# Side-chain substitutions in a minibinder against a GDSL-type esterase/lipase

The target is a GDSL-type esterase/lipase family protein from Actinomycetes.

Target sequence: MDPAPFLRGGLAGGRIAEEFRAKLPHDTWHTAAIPAGMRLELASRAEAVVLVIETATRNPLAAPTMPDSVSVWCEDERVALLPVSESGGAVTVPLRPDGKTYIVHLPEALGARPTALVPLGGGITPAAQGPRWLAYGDSITQGWSASDPGLTYPAVVARGLALDVWNLGFAGAARGEIAVAQQIAMLEADIISLAFGTNNWTTIPTGPAHLAGILADFVAVVRSGQPRTPILVVGPIVRPEAEQTPNPIGATLATLRAALSAEANRLASADPALAFVDGGRMVTPAQLTDGIHPDDEGHRAMAESVGPALAGLLAAASG

Starting minibinder: KRELTDKEKYYIYYILADELYKILRDKAEEKGLDRIEVAAALQDYISSDDYPKFVDEVIDELFG

Here is the predicted structure of the unmutated complex.
């Protein structure tokens, strides 16, 4: 059967539409080719499904901790982890005929594309789609240092809240690209999160006033197409090296986080559907594999802060 | 005649971008320009091959 009705997590052609290619920095466009968070979601009345996968040349920009495997989840439990050959092929996904939703994460580095589904011992149907969450961010949102695509903080939150998350995390990037805001403004969304700022200390050294202006401009563009959609601004998590160390233009990460907080609060004073959550205490330094990227426990810790904040905004929007 | 270190050039590169963004964004509406269009154009320019050349010209003018 055709896999397309089961696909979740992005556009058919990728995370950023081709029309925005000319307006993006090279690094953002190239990391957009990683299918972060792309998955199948199915309701099972079957004992298994044979998943046929085509692969592409290994993408060196994929998070190095992600397995070359299909990762199968049901109700916050990984029920299978199934290797995929670099040449592709068939993988038999174990299911139960219990009517529950199974999430089938695809291997990200292999550019895995499902081409067929063959149910065994019963049928499968596409899972009901929950509210759509567009999660904009950097490498941390993309899932760096998580051991499984189901263990990234966006995936953890999405399972807990039954959200249809689209992972818009861009490793080494996420500098408030106006073209990404334009795509977000054009997509259907029930809730949006904006998690950036850490790369403004290192790869794109940015001053506090400039970063505040970037946030304001990004939000203004999103609001041009998303006038009432809840927005959660997520301040950068702790980065011990950067907290009190000035970048090349004199800003510390602590001052950049404070600038984002102040600007988000200013925007929220005129926008009741916009909120800020402080990222600085979401994880501990011990939960960072390299002083930057959270491990599995760190991603769970982020989810414990981001999840309730998103739930609160969604509840307020429906009231 | 003083040759700048790589660190000094890197500082000028980013502080100039930071100040251009502030000045041009804050002045856009006063000059009848759309602030978002100015911000997008500046992001595009700073990310282009032309911006390093411009910064090199400024450095040569000031320190050459």
């Amino acid at each position: 059967m055709d896999p397309a009705p089961f696909l979740r997590g992005g556009l058919a052609g990728g995370r950023i539409a081709e029309e925005f290619r000319a307006k993006l920095p090279h690094d953002t466009w190239h990391t957009a080719a990683i299918p972060a968070g792309m998955r199948l979601e199915l309701a099972s009345r079957a004992e298994a499904v044979v998943l046929v996968i085509e692969t592409a040349t290994r993408n060196p920009l994929a998070a190095p901790t992600m397995p070359d495997s299909v990762s199968v989840w049901c109700e916050d439990e990984r029920v299978a982890l199934l290797p995929v050959s670099e040449s592709g092929g068939a993988v038999t996904v174990p299911l139960r005929p219990d009517g529950k939703t199974y999430i089938v994460h695809l291997p990200e580095a292999l550019g895995a594309r499902p081409t067929a589904l063959v149910p065994l011992g019963g049928g499968i149907t596409p899972a009901a789609q929950g509210p759509r969450w567009l999660a904009y961010g950097d490498s941390i949102t993309q899932g760096w240092s998580a051991s499984d695509p189901g263990l990234t903080y966006p995936a953890v939150v999405a399972r807990g809240l039954a959200l249809d998350v689209w992972n818009l995390g861009f490793a080494g990037a996420a500098r408030g690209e106006i073209a990404v805001a334009q795509q977000i403004a054009m997509l259907e969304a029930d809730i949006i999160s904006l998690a950036f700022g850490t790369n403004n200390w290192t790869t794109i050294p940015t001053g506090p006033a400039h970063l505040a202006g970037i946030l304001a401009d990004f939000v203004a563009v999103v609001r041009s197409g998303q006038p009432r959609t809840p927005i959660l601004v997520v301040g950068p998590i702790v980065r011990p090296e950067a907290e009190q160390t000035p970048n090349p233009i004199g800003a510390t990460l602590a001052t950049l986080r404070a600038a984002l907080s102040a600007e988000a609060n200013r925007l929220a004073s005129a926008d009741p559907a916009l909120a800020f959550v402080d990222g600085g205490r979401m994880v501990t330094p011990a939960q960072l594999t390299d002083g930057i990227h959270p491990d599995d426990e760190g991603h769970r810790a982020m989810a414990e802060s981001v999840g309730p904040a998103l739930a609160g905004l969604l509840a307020a929007a429906s009231g | 005649k003083r040759e700048l270190t790589d660190k000094e050039k890197y500082y000028i590169y980013y502080i100039l971008a930071d100040e251009l963004y502030k000045i041009l964004r804050d002045k856009a509406e006063e000059k009848g320009l759309d602030r978002i269009e100015v911000a997008a154009a500046l992001q595009d320019y700073i990310s282009s091959d032309d911006y390093p050349k411009f910064v090199d010209e400024v450095i040569d003018e000031l320190f050459g």

All structures and effects described here are computed predictions, not measurements, and real binding may differ.

## Y21W + R35D + A40S + Q43F

Binder Y21, in helix 1, lies against target H210, G213 and I214 and hydrogen-bonds to D217. In helix 2, R35 forms a salt bridge with target D217, A40 touches I178, and Q43 hydrogen-bonds to the backbone of G176 and I178.

Relative to the reference, for now the starting design, this mutant is predicted to interact more weakly. It has no reliable placement on the target. Putting an acid opposite target D217 is one plausible cause.

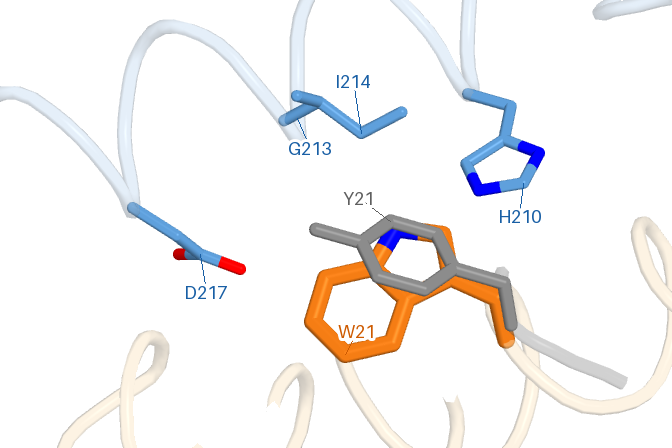
Y21W overlaid on the reference pose near target H210, G213, I214 and D217, with the old side chain gray, the new one orange and target residues blue. Each close-up shows one of several predicted models, with close polar atoms joined by dashes; some don't hold up in repeat predictions, and the text doesn't count them.

## Y14I + D18E + R25K + Q43Y

In helix 1, binder Y14 rests on target P205, D18 hydrogen-bonds to H210 and the G207 backbone, and R25 pairs with D217. Binder Q43 engages the target's G176–I178 loop.

The substitutions seem to strongly disfavor complex formation, and no dependable pose emerges. Although D18E and R25K conserve charge, their altered reach may disrupt polar pairings.

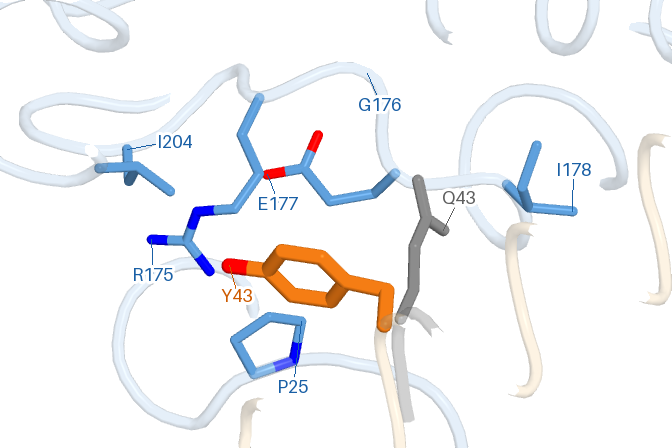
Q43Y overlaid on the reference pose near target P25, G176, E177 and I178.

## K22L + S47M

Binder K22, in helix 1, only grazes target A209, and S47, in helix 2, grazes P25.

The pair is predicted to boost binding and becomes the reference. L22 now meets target A209 and H210, and M47 meets P25 and I204. Both probably bury nonpolar surface that their polar predecessors left unused.

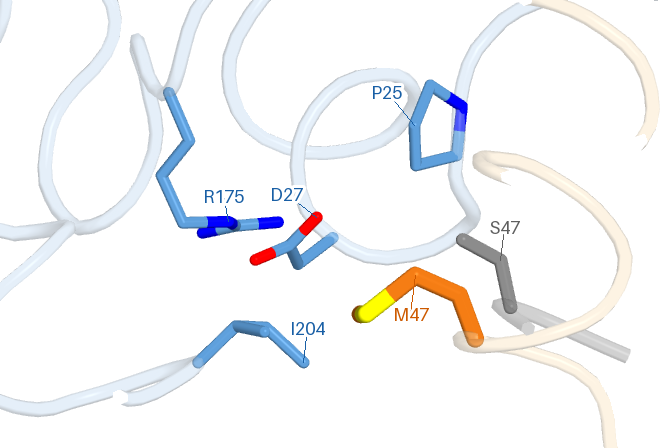
S47M beside target P25, D27, R175 and I204.

## Y21G + R35K

Binder Y21 covers the target helix around G213, and both it and R35 bond to target D217.

The modelled interaction is much weaker than the reference's. G21 scarcely reaches target H210, and K35 finds no stable partner. Losing the ring and both links to D217 likely explains the decline; positive charge alone does not preserve the salt bridge here.

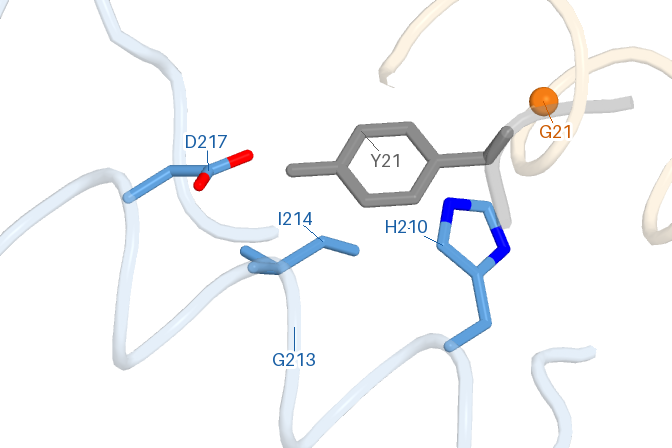
Y21G beside target H210, G213, I214 and D217.

## Y10H + Y14L + D18K + Q43N

Binder Y10, in helix 1, has no persistent contact in this reference, while Y14 touches target I204 and P205. Binder D18 and Q43 hydrogen-bond to the target backbone.

This mutant appears to disfavor complex formation greatly and cannot be placed reliably. Lysine cannot accept hydrogen bonds as aspartate does, and asparagine may be too short at position 43.

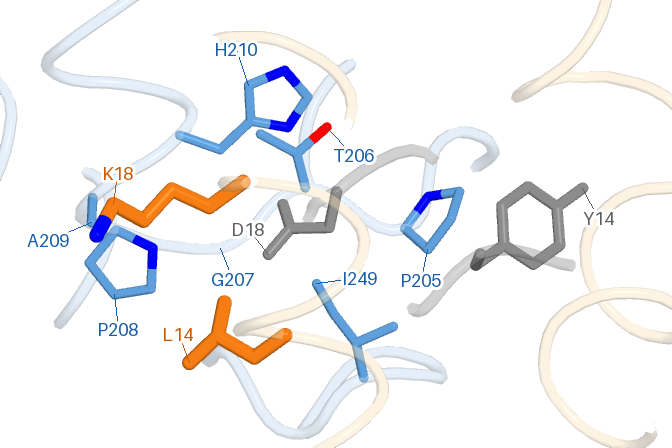
D18K and Y14L near target P205, G207, H210 and I249.

## R35M + Q43I

Binder R35 pairs with target D217, and Q43 bonds to the backbone of target G176 and I178.

The predicted effect is a large loss of binding, with no trustworthy pose. Neither nonpolar replacement can reproduce those bonds, suggesting that at least one of these polar anchors matters greatly.

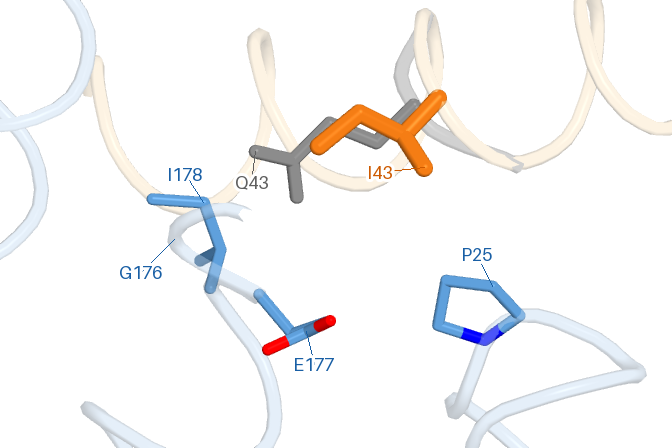
Q43I overlaid on the reference pose near target P25, G176, E177 and I178.

## Y21Q + R35S + Q43V + M47Y

Binder Y21 and R35 converge on target D217, Q43 holds the G176–I178 loop, and M47 touches P25 and I204.

Compared with the reference, the interaction is expected to be much weaker. The binder's position is unresolved, perhaps because several anchors change together.

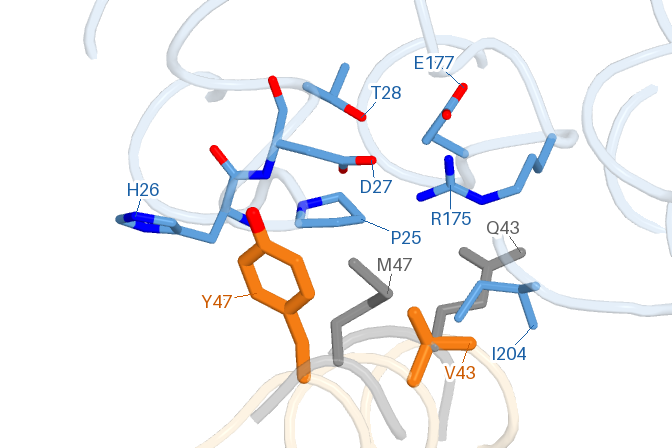
M47Y and Q43V overlaid on the reference pose near target P25, R175, E177 and I204.

## Y10D + L22E + R25G + D44E

Binder Y10 has no lasting partner, L22 touches target A209 and H210, and R25 pairs with D217. D44, in helix 2, brushes target L24.

In the model, these substitutions disfavor complex formation. E22 retains only target A209 and E44 reaches K23, while D10 and G25 stay unengaged and M47 loses I204. Reduced nonpolar packing may contribute.

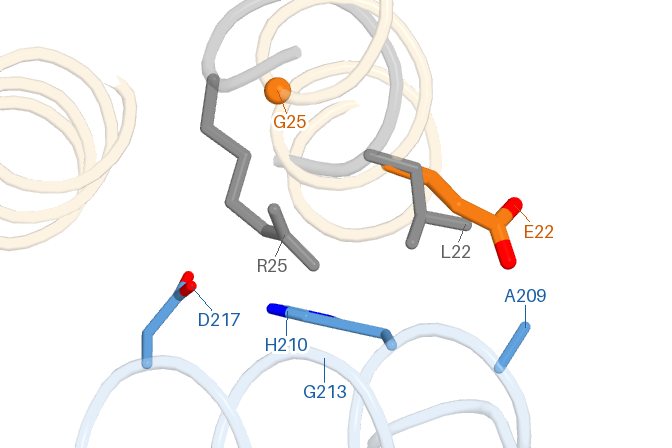
L22E and R25G near target A209, H210, G213 and D217.

## Y11T + I46Q

Binder Y11, in helix 1, leans on target I249, and I46, in helix 2, lightly touches I204.

The pair is predicted to boost binding greatly and becomes the reference. T11 only skims target P248 and I249, Q46 has no regular partner, and binder R25 loses its salt bridge to D217. The contacts do not explain this gain.

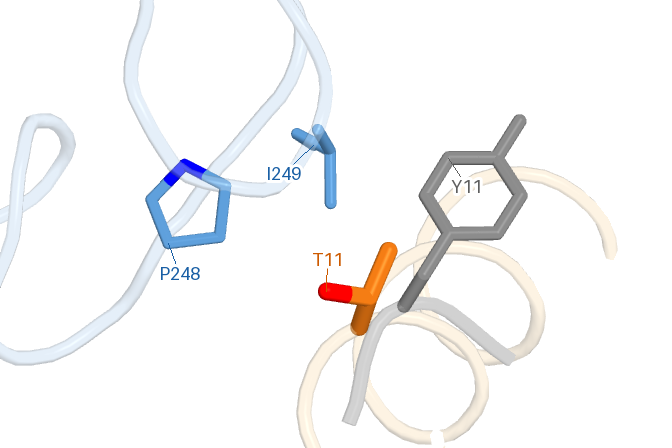
Y11T beside target P248 and I249.

## T11F + I36L + L42Y + Q46I

Binder T11 skims target P248 and I249. In helix 2, I36 touches target D217, A220 and V221, while L42 and Q46 lack steady partners.

The computed interaction is stronger, making this mutant the reference. F11 rests on target I249, L36 keeps A220 and V221, and Y42 reaches H210; the restored I46 remains unengaged. The added aromatic packing may help, though no substitution is tested alone.

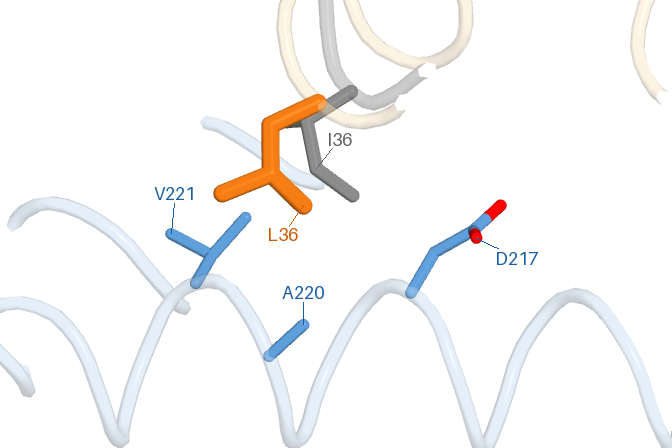
I36L beside target D217, A220 and V221.

## Y14V + D44E

Binder Y14 lies on target I204 and P205, and D44 brushes K23.

Predicted complex formation seems essentially unaffected, so the reference stays. V14 touches target P205 and I249, and E44 still brushes K23. Binder F11 shifts toward target P248 as Y10 loses its packing. This patch apparently tolerates some rearrangement.

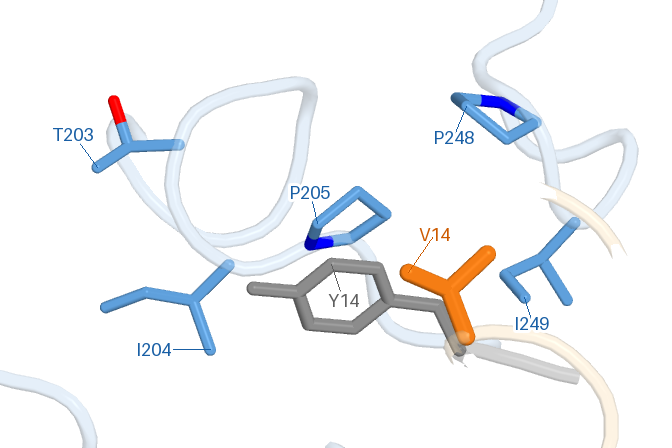
Y14V near target I204, P205, P248 and I249.

## A39V + M47Q

Binder A39, in helix 2, sits against target D217, while M47 spans K23, L24 and P25.

The pair is expected to reduce binding. V39 contacts target I178 instead, and Q47 retains only P25. Losing methionine's broad nonpolar contact may outweigh the packing gained elsewhere.

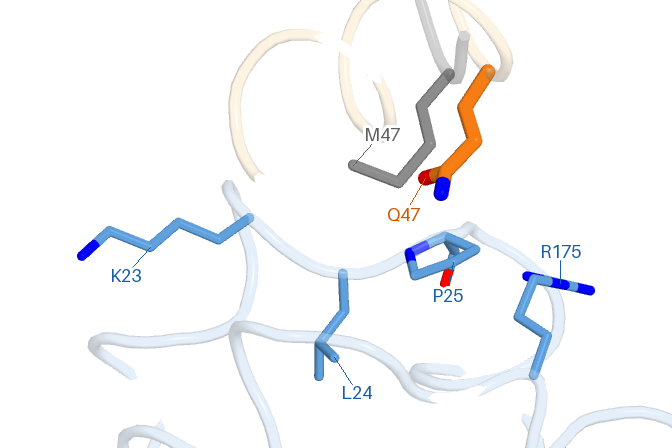
M47Q beside target K23, L24, P25 and R175.

## A17V + L22Y

In helix 1, binder A17 just reaches target H210, and L22 touches A209.

The predicted interaction is much weaker than the reference's, with no credible pose. Both replacements are larger and may crowd the target helix.

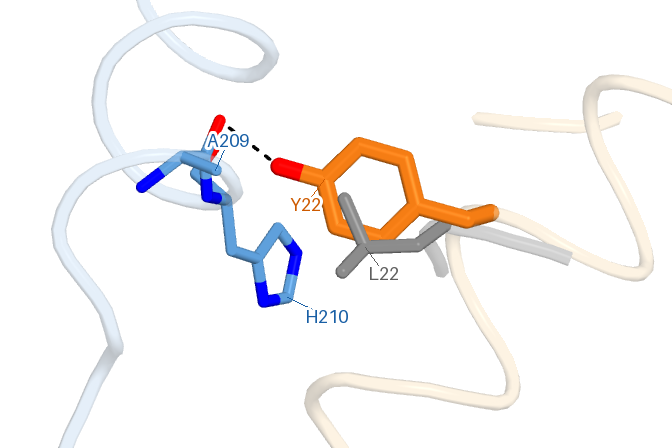
L22Y beside target A209 and H210.

## L36M + M47K

Binder L36 nestles against target A220 and V221, and M47 against K23, L24 and P25.

The modelled changes strongly disfavor complex formation, leaving the placement uncertain. Lysine may be repelled by target K23, although L36M could also contribute.

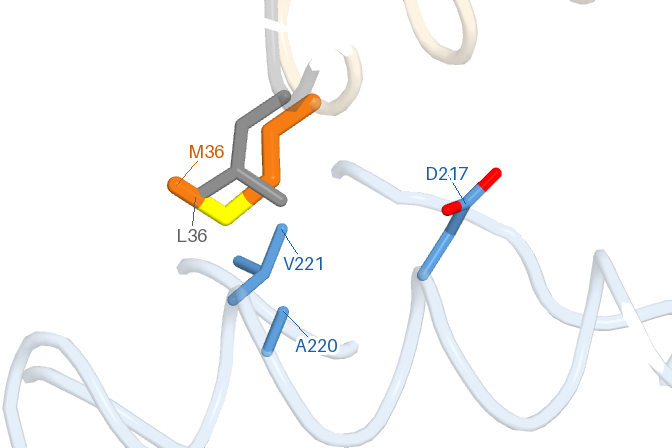
L36M beside target D217, A220 and V221.

## F11V + D18Y + Y21W + Y42Q

Binder F11 touches target I249, while D18, Y21 and Y42 surround target H210. D18 also hydrogen-bonds to the target's G207 backbone.

The predicted result is a sharp reduction in binding. V11 moves to target P248, and Q42 disengages. W21 keeps the hydrogen bond to target D217 but loses that to G213. Y18 touches target A209 and H210 without aspartate's hydrogen bonds, a plausibly costly exchange.

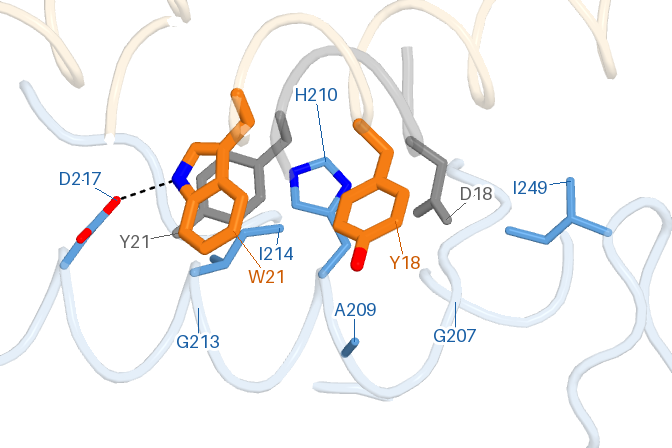
Y21W and D18Y near target G207, H210, G213 and D217.

## What the target asks of a binder

The best design is the reference established by T11F + I36L + L42Y + Q46I. It differs from the start by Y11F + K22L + I36L + L42Y + S47M, and is predicted to bind much better, with a confidently modelled interface.

Final minibinder: KRELTDKEKYFIYYILADELYLILRDKAEEKGLDRLEVAAAYQDYIMSDDYPKFVDEVIDELFG

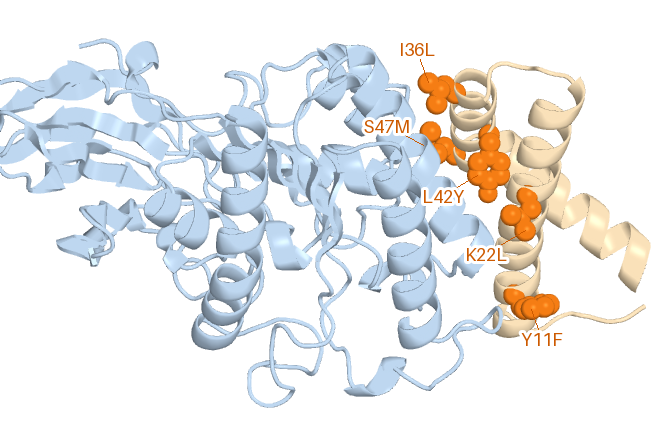
The final complex, with the target pale blue, the binder pale orange and side chains that differ from the start as orange spheres.

The predictions favor keeping the binder's polar anchors: aspartate 18 for target G207 and H210, tyrosine 21 for G213 and D217, arginine 35 for D217, and glutamine 43 for the G176 and I178 backbone. Every mutant altering one fares worse, though always with accompanying substitutions. The salt bridge from binder R25 appears dispensable.

Around these anchors, the predictions favor nonpolar packing: leucine 22 against target A209, leucine 36 against A220 and V221, tyrosine 42 against H210, and methionine 47 along K23–P25. Binder Y10, F11, Y14 and I15 cover the target loops around P205 and I249, where positions 11 and 14 can accept smaller side chains.

The predictions argue against even conservative changes to the anchors, added bulk around binder positions 17 and 22, and charged or polar replacements at 22 and 47.